The target was a bacterial DUF86 domain-containing protein.

Target sequence: MYDKDILNLKSALNALNKIINYFSGYDNADGFYHNQRDFNASMMNFIVIGEMVSRLSDGTVDKYKNVDWYKIRGFRNIIAHNYFGIDAEEVWDIIQNHLPELQIELQKMITSKECVSEESSELDRWR

Starting nanobody, numbered sequentially rather than by an antibody scheme: QVQLVESGGGLVQAGGSLRLSCAASGNIYKIIAMGWYRQTPGSQRELVATIYNTKNGFAGNTNYVDSVKGRFTISGDNAKNTVYLQMSSLKPEDTAVYYCNLQLFNDPVDDVDYYWGQGTQVTVSS

Structure prediction before any mutation:
Amino acid sequence: MYDKDILNLKSALNALNKIINYFSGYDNADGFYHNQRDFNASMMNFIVIGEMVSRLSDGTVDKYKNVDWYKIRGFRNIIAHNYFGIDAEEVWDIIQNHLPELQIELQKMITSKECVSEESSELDRWR
Amino acid sequence: QVQLVESGGGLVQAGGSLRLSCAASGNIYKIIAMGWYRQTPGSQRELVATIYNTKNGFAGNTNYVDSVKGRFTISGDNAKNTVYLQMSSLKPEDTAVYYCNLQLFNDPVDDVDYYWGQGTQVTVSS
Repeated sequence: MYDKDILNLKSALNALNKIINYFSGYDNADGFYHNQRDFNASMMNFIVIGEMVSRLSDGTVDKYKNVDWYKIRGFRNIIAHNYFGIDAEEVWDIIQNHLPELQIELQKMITSKECVSEESSELDRWR
Repeated sequence: QVQLVESGGGLVQAGGSLRLSCAASGNIYKIIAMGWYRQTPGSQRELVATIYNTKNGFAGNTNYVDSVKGRFTISGDNAKNTVYLQMSSLKPEDTAVYYCNLQLFNDPVDDVDYYWGQGTQVTVSS
């Protein structure tokens, strides 16, 4: 049985992977930015990541301190409130240099929580 | 069905060079990226380098962790579904198991499938 944090983490990872897929087709920030379909779809998925992260329990946020939760939520707020001021090179840098690290961290969190859930299920079988 | 074959690891003195390779085979539909990660005992697996499969193939869309910039170069050969990591000016802190990573886009479900190699040991002696 998955807890709500696992589902929200998986949804965040799915949104992150869509951003990577859209981004991967371009050689530079200008090409990516000028494809409004792919760029806008990527920005929407950043909002999804921020929303899923905001739904995580305090226990999960406190346990996984390697993730800069504040920056994730802050970037979502910039997109939601200052969309036309977004810097294409800054977005490119975030995707290229920071999303791969977040991807690994999300995978580890999901795996760790599934292991704990699996152990609980084995104990329940003994009861 | 998808397999990753790594090679090129080994023992080298500080200041030396190694070249890792990773060939992907099997049901390869759409490669998003290939890359190299490394891990030491008791530590988390860390990204080393990624190369993205753009419309121009394994070309200039690359990313490196800061500690290897200027020393490591990732490259790829689309015809062979193979990526390479040229490691130069090796330091003892580069000692780790290096894992190849493959990201495939699964179009029907709009998702990414991840594959990992078994790892190859790189040991840099002082």

Every structure and every effect on binding here was a model's prediction, not a measurement.

The first trial was T54S+K55Q+F105Y, and the model's output was greatly improved binding. In the binder's CDR2, Ser54 kept threonine's hydrogen bond to target Asp27 and added a backbone bond to target Ser24. Gln55 bonded backbone to backbone with target Gly25, which lysine had only grazed. In CDR3, Tyr105 rested against target Asn21 as phenylalanine had. A closer fit between CDR2 and the target's 24–27 loop was a plausible cause, though no single swap could take the credit. This design became the parent.

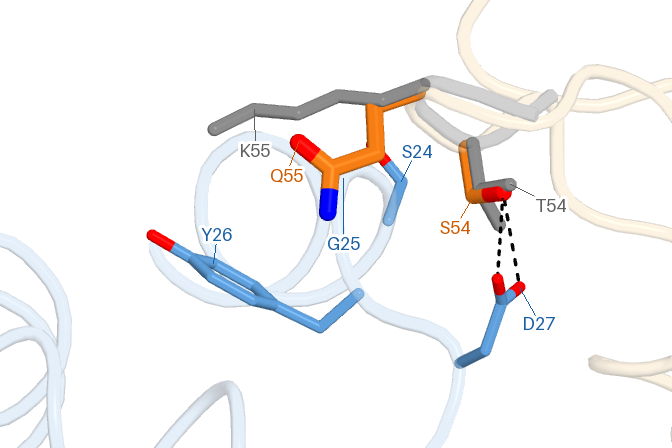
T54S and K55Q beside target Ser24, Gly25, Tyr26 and Asp27, with old side chains gray, new ones orange and target residues blue. Throughout, dashed lines are the polar contacts of just the one model drawn; the text goes by what most predictions agree on, which may be fewer bonds.

Next came Y52I+S54T+Y114E, predicted to be much worse. The model could not place this binder reliably. In the parent, CDR2's Tyr52 lay against target Ile20, Phe23 and Ser24, while CDR3's Tyr114 hydrogen-bonded to target Asn17, Gln103 and Gln107. Any of these contacts, or those of binder Ser54, could have suffered.

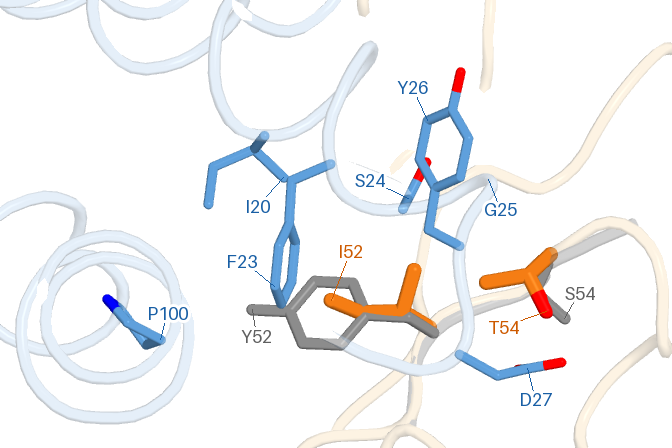
Y52I and S54T laid onto the parent's pose, near target Ile20, Phe23 and the 24–27 loop.

The S54T form of the binder was expected to grip the target less tightly than the parent. Threonine still bonded to target Asp27, but the backbone bond to target Ser24 disappeared, and binder Tyr52 lost touch with target Ile20. The extra methyl group probably kept CDR2 from settling against the loop. This suggested that serine had contributed to the first trial's gain.

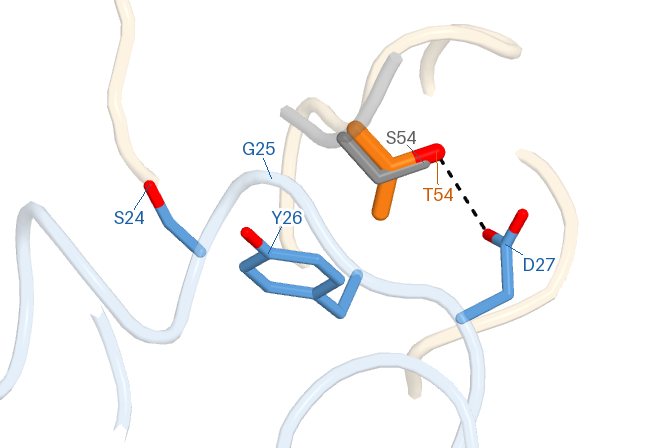
S54T beside target Ser24, Gly25, Tyr26 and Asp27.

With Q103H+Y105Q+Y114A in place, the binder was predicted to fall far short of the parent. No dependable complex emerged. All three swaps lay in CDR3, where binder Gln103 had bonded to the target's own Gln103 and binder Tyr105 had covered target Asn21. Alanine at 114 offered neither a ring nor a hydroxyl. Removing two aromatics may have left too little surface against the target's helices.

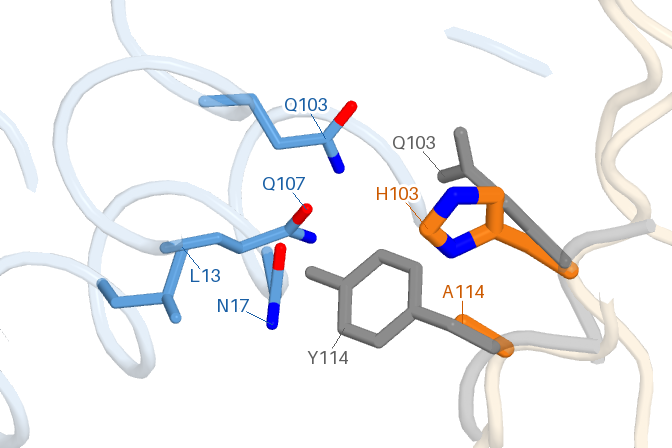
Y114A and Q103H laid onto the parent's pose, near target Asn17, Gln103 and Gln107.

Predicted affinity for Y52S+S54R+Q55P dropped sharply. The binding mode was uncertain, so only the old contacts offered clues. Serine at 52 gave up the bulk that had met target Ile20 and Phe23, and arginine put a long chain into the close fit at 54. Proline, which has no amide hydrogen and restricts the chain, may have upset the backbone pairing with target Gly25.

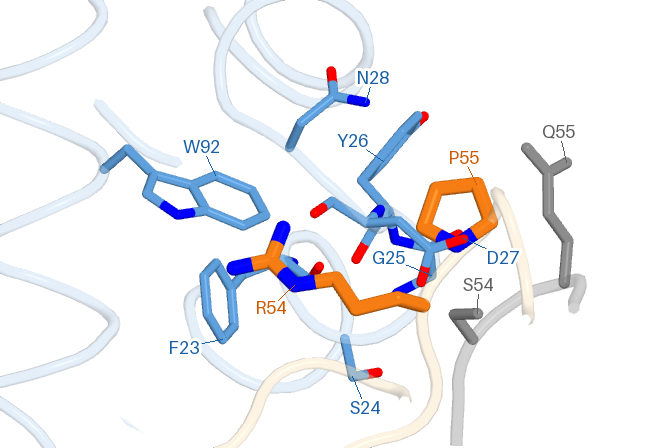
S54R and Q55P laid onto the parent's pose, near target Phe23 and the 24–27 loop.

For Y114N, the model reported weaker binding than the parent's. Tyrosine had bonded to target Asn17, Gln103 and Gln107 and leaned against both glutamines, whereas asparagine only brushed target Gln103. An amide can make hydrogen bonds too, but this one was apparently too short to bridge the two helices.

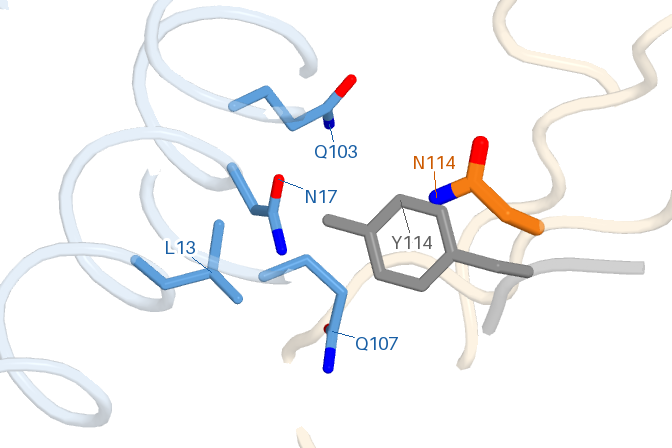
Y114N beside target Asn17, Gln103 and Gln107.

Summed up briefly, the prediction for Y105I+D110E+D111Y was much worse. In the parent's CDR3, Asp110 formed a salt bridge with target Lys18 and a backbone bond to target Asn14, and Asp111 bonded to target Asn14 and Asn17. Glu110 lost both links despite keeping the charge, and Tyr111 merely leaned on target Asn14. Binder Ile105 hardly reached target Asn21. The collapse of this polar network was a likely cause, though the swaps could not be separated.

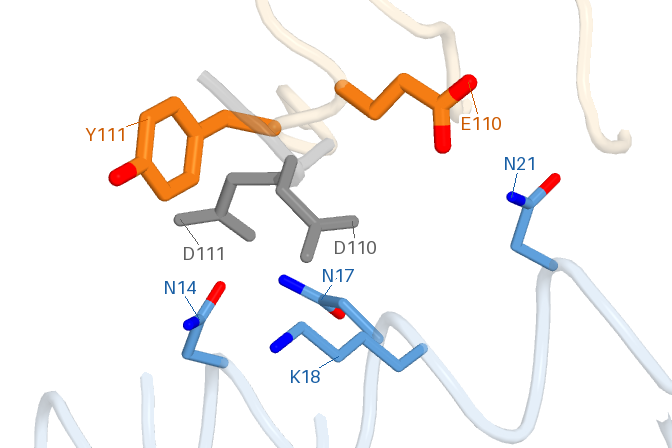
D110E and D111Y beside target Asn14, Asn17, Lys18 and Asn21.

The S54A binder was modelled as holding the target far more loosely than the parent, and its placement was unreliable. Alanine removed only the hydroxyl that had bonded to target Asp27. Together with the milder loss for threonine, this implied that binder position 54 needed a hydrogen-bond donor as well as small size.

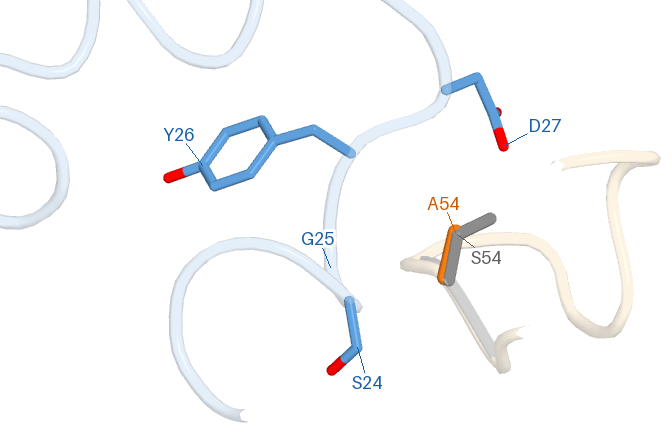
S54A laid onto the parent's pose, near target Ser24, Gly25, Tyr26 and Asp27.

Carrying K30R, the binder underperformed the parent in the prediction. This CDR1 position kept its charge and its hydrogen bond to target Asn21, so the local contacts did not explain the result. Elsewhere, binder Leu47 came away from target Pro100 and binder Tyr52 from target Ile20, perhaps reflecting a small change in seating.

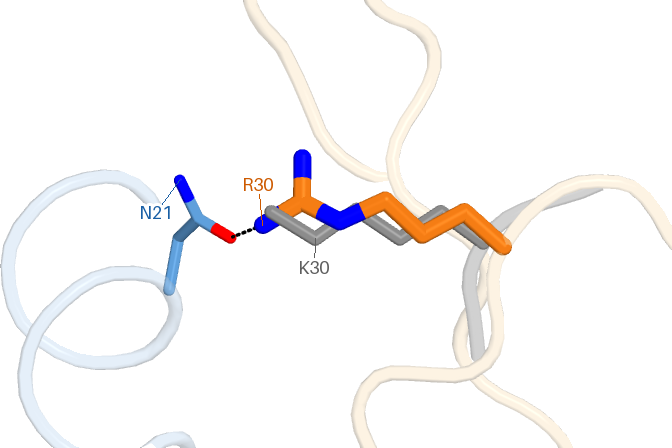
K30R beside target Asn21.

Computed affinity for D111E went down. Aspartate had bonded to both target Asn14 and Asn17, while glutamate only skimmed the latter. The binder's framework also lost contacts with target Pro100 and Lys108. Since the charge was unchanged, the extra methylene probably carried the carboxylate out of position between the two amides.

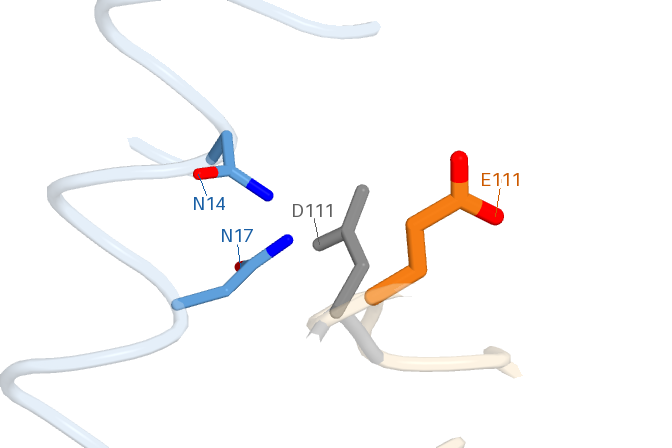
D111E beside target Asn14 and Asn17.

The model's verdict on D111H was impaired binding relative to the parent. Histidine made neither of aspartate's hydrogen bonds and had only glancing contact with target Asn17 and Gln107. The same framework contacts were lost as with glutamate. A polar ring seemed a poor substitute for a compact group with two acceptor oxygens.

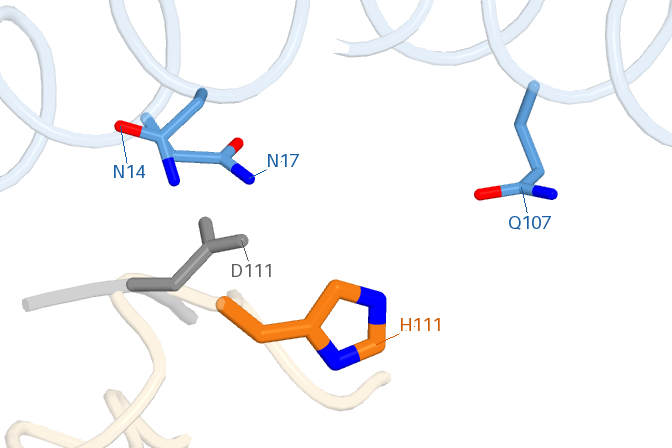
D111H beside target Asn14, Asn17 and Gln107.

In a word, the prediction for Y52I was better. Isoleucine met the same target residues as tyrosine: Ile20, Phe23 and Ser24. Around it, binder Ile32 gained contact with target Ser24, Leu47 with target Glu101, and Thr50 with target Pro100, although binder Asn61 and Asn63 gave up their bonds to target Gln96. The smaller hydrophobic side chain may have suited this largely nonpolar patch and let its neighbors draw closer. The swap had also been part of the second trial, which pointed to its companions as the trouble there. This design became the new parent.

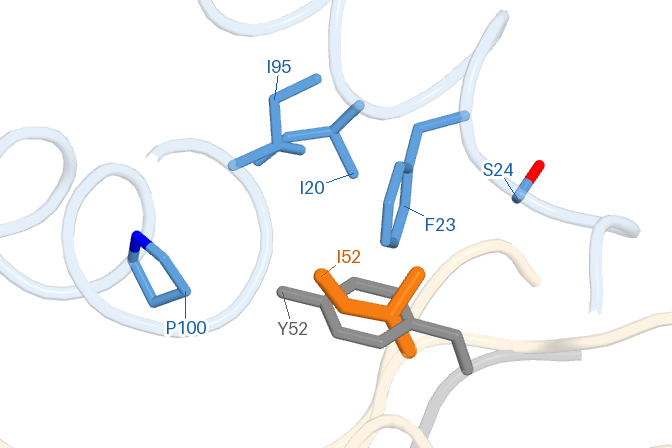
Y52I beside target Ile20, Phe23, Ser24 and Pro100.

The D111N form was predicted to grip much less tightly than this parent. Asparagine kept the bond to target Asn14 but lost the one to target Asn17. The binder also shifted, its framework Tyr37 leaving target Ile104 and its Gln44 trading target Lys108 for Ser112. Asparagine is nearly aspartate's size, so the charge or the second acceptor oxygen appeared to matter along with length.

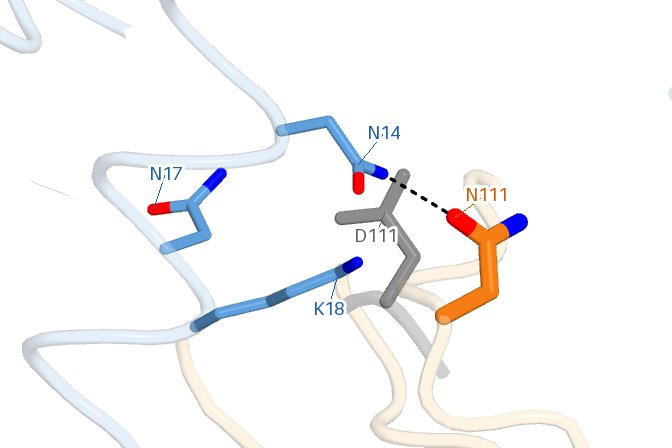
D111N beside target Asn14, Asn17 and Lys18.

With S54Y+Q55Y+N56K, the binder was expected to trail the parent. It docked in a different way. Binder Ser54 and Gln55 had bonded to the target loop at Gly25 and Asp27. Now Tyr54 lay against target Ile20, Phe23, Gln96 and Pro100, bonding to the Gln96 backbone, and Tyr55 met target Phe23, Trp92 and Gln96. Binder Lys56 only grazed target Asp27, as asparagine had. The new aromatic contacts apparently did not make up for the original arrangement.

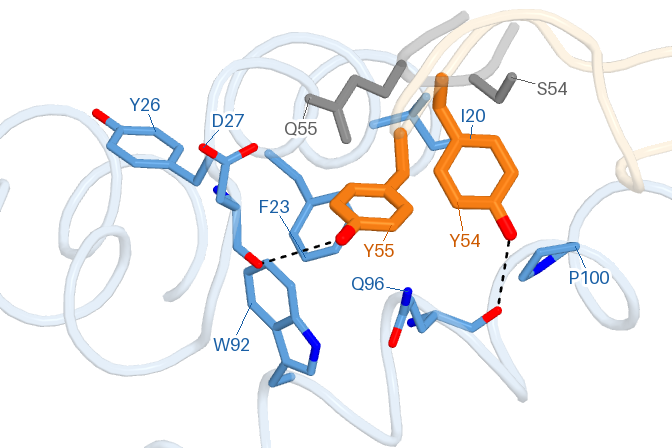
S54Y and Q55Y near target Ile20, Phe23, Trp92, Gln96 and Pro100, with the parent laid onto the new pose.

Predicted affinity for S54T, now made alongside Ile52, fell steeply. This time threonine lost the hydrogen bond to target Asp27 and rested on target Ser24 instead. Binder Gln55 gained a backbone bond to that serine, but binder Ile32 and Ile52 both lost contact with it. The methyl group seemed even harder to accommodate in this parent than in the previous one.

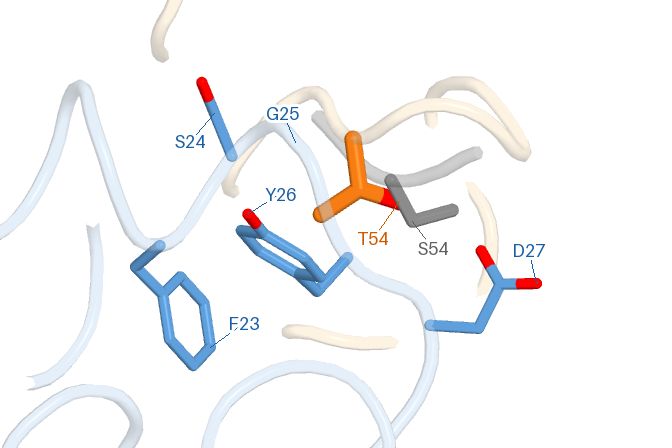
S54T beside target Phe23, Ser24, Gly25, Tyr26 and Asp27.

The model returned greatly impaired binding for K30Y+I32T+D110E. It found no trustworthy arrangement of the two proteins. In the parent's CDR1, Lys30 bonded to target Asn21 and Ile32 covered target Ile20, Asn21 and Ser24, a patch that the more polar threonine might fill poorly. Glutamate at 110 may again have cost the salt bridge to target Lys18, but no swap was isolated.

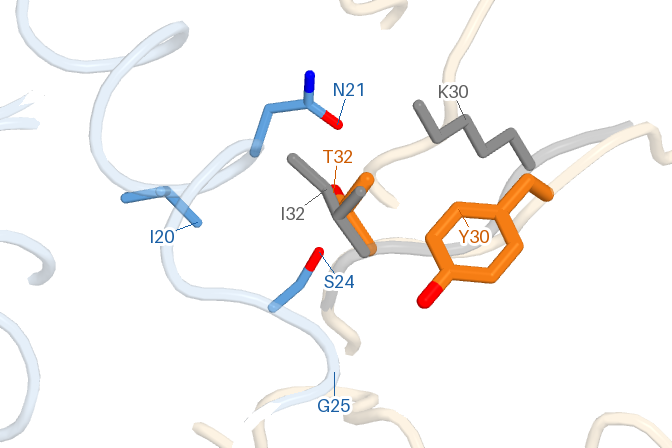
I32T and K30Y laid onto the parent's pose, near target Ile20, Asn21 and Ser24.

The computed outlook for T50I+S54R+D110N was much worse than the parent's. Its docking was too uncertain to read. Binder Thr50 in CDR2 had touched target Pro100, and isoleucine added bulk there. Arginine replaced the small serine that bonded to target Asp27, and asparagine at 110 removed the charge paired with target Lys18. Any of these could have contributed.

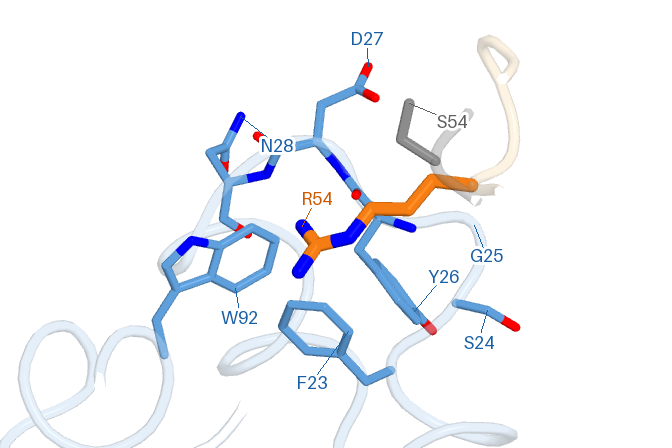
S54R laid onto the parent's pose, near target Phe23 and the 24–27 loop.

The D110E+D111L+Y114R binder was predicted to have a far weaker hold than the parent, and the model could not settle on a position for it. Leucine could not reproduce Asp111's bonds to target Asn14 and Asn17. Arginine replaced the ring that had lain against target Gln103 and Gln107, and glutamate lengthened the partner of target Lys18. The result agreed with the earlier single swaps at 111 and 114 without showing which change mattered most.

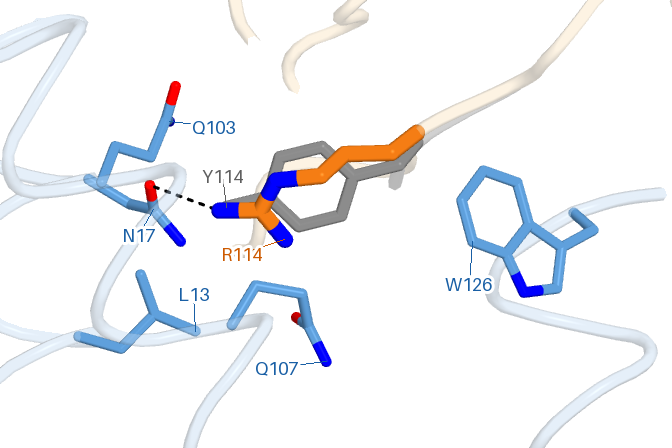
Y114R laid onto the parent's pose, near target Asn17, Gln103 and Gln107.

The best design overall carried Y52I+T54S+K55Q+F105Y. It was predicted to bind far better than the start, and its interface was modelled with confidence.

Final sequence: QVQLVESGGGLVQAGGSLRLSCAASGNIYKIIAMGWYRQTPGSQRELVATIINSQNGFAGNTNYVDSVKGRFTISGDNAKNTVYLQMSSLKPEDTAVYYCNLQLYNDPVDDVDYYWGQGTQVTVSS

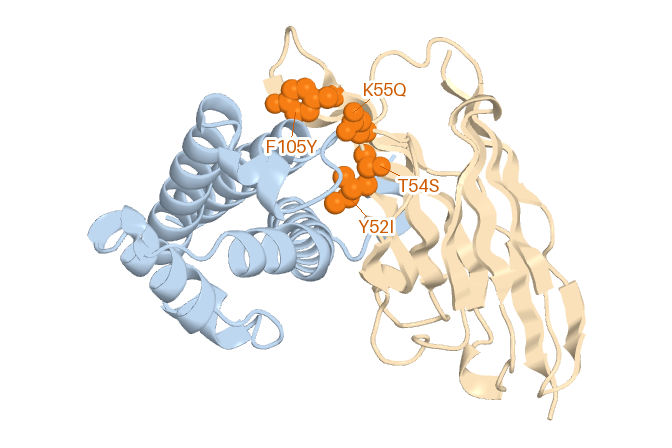
The final complex, with the target pale blue, the binder pale orange and side chains that differ from the start as orange spheres.

Against the target's 24–27 loop, the predictions favored a small hydroxyl at binder position 54, with serine bonding to target Asp27, while binder Asn53 and Gln55 paired with the target's Gly25 backbone. Beside it, a compact hydrophobic isoleucine at 52 suited target Ile20 and Phe23 better than tyrosine did. Along the target's helices, the model preferred aspartate at binder 111 for target Asn14 and Asn17, and the long reach of tyrosine at 114 for target Asn17, Gln103 and Gln107. Lysine was favored over arginine at binder 30.

Binder Asp110's salt bridge to target Lys18, Ile32's contact with target Ile20 and Tyr105's with target Asn21 looked worth keeping, though these positions were only changed in combinations. The binder's framework added support, with Tyr37, Gln44 and Leu47 against target Ile104, Lys108 and Pro100 respectively. The predictions argued against branching or losing the hydroxyl at 54, shortening 114, and changing length or charge at 111, where even aspartate's closest relatives fared worse.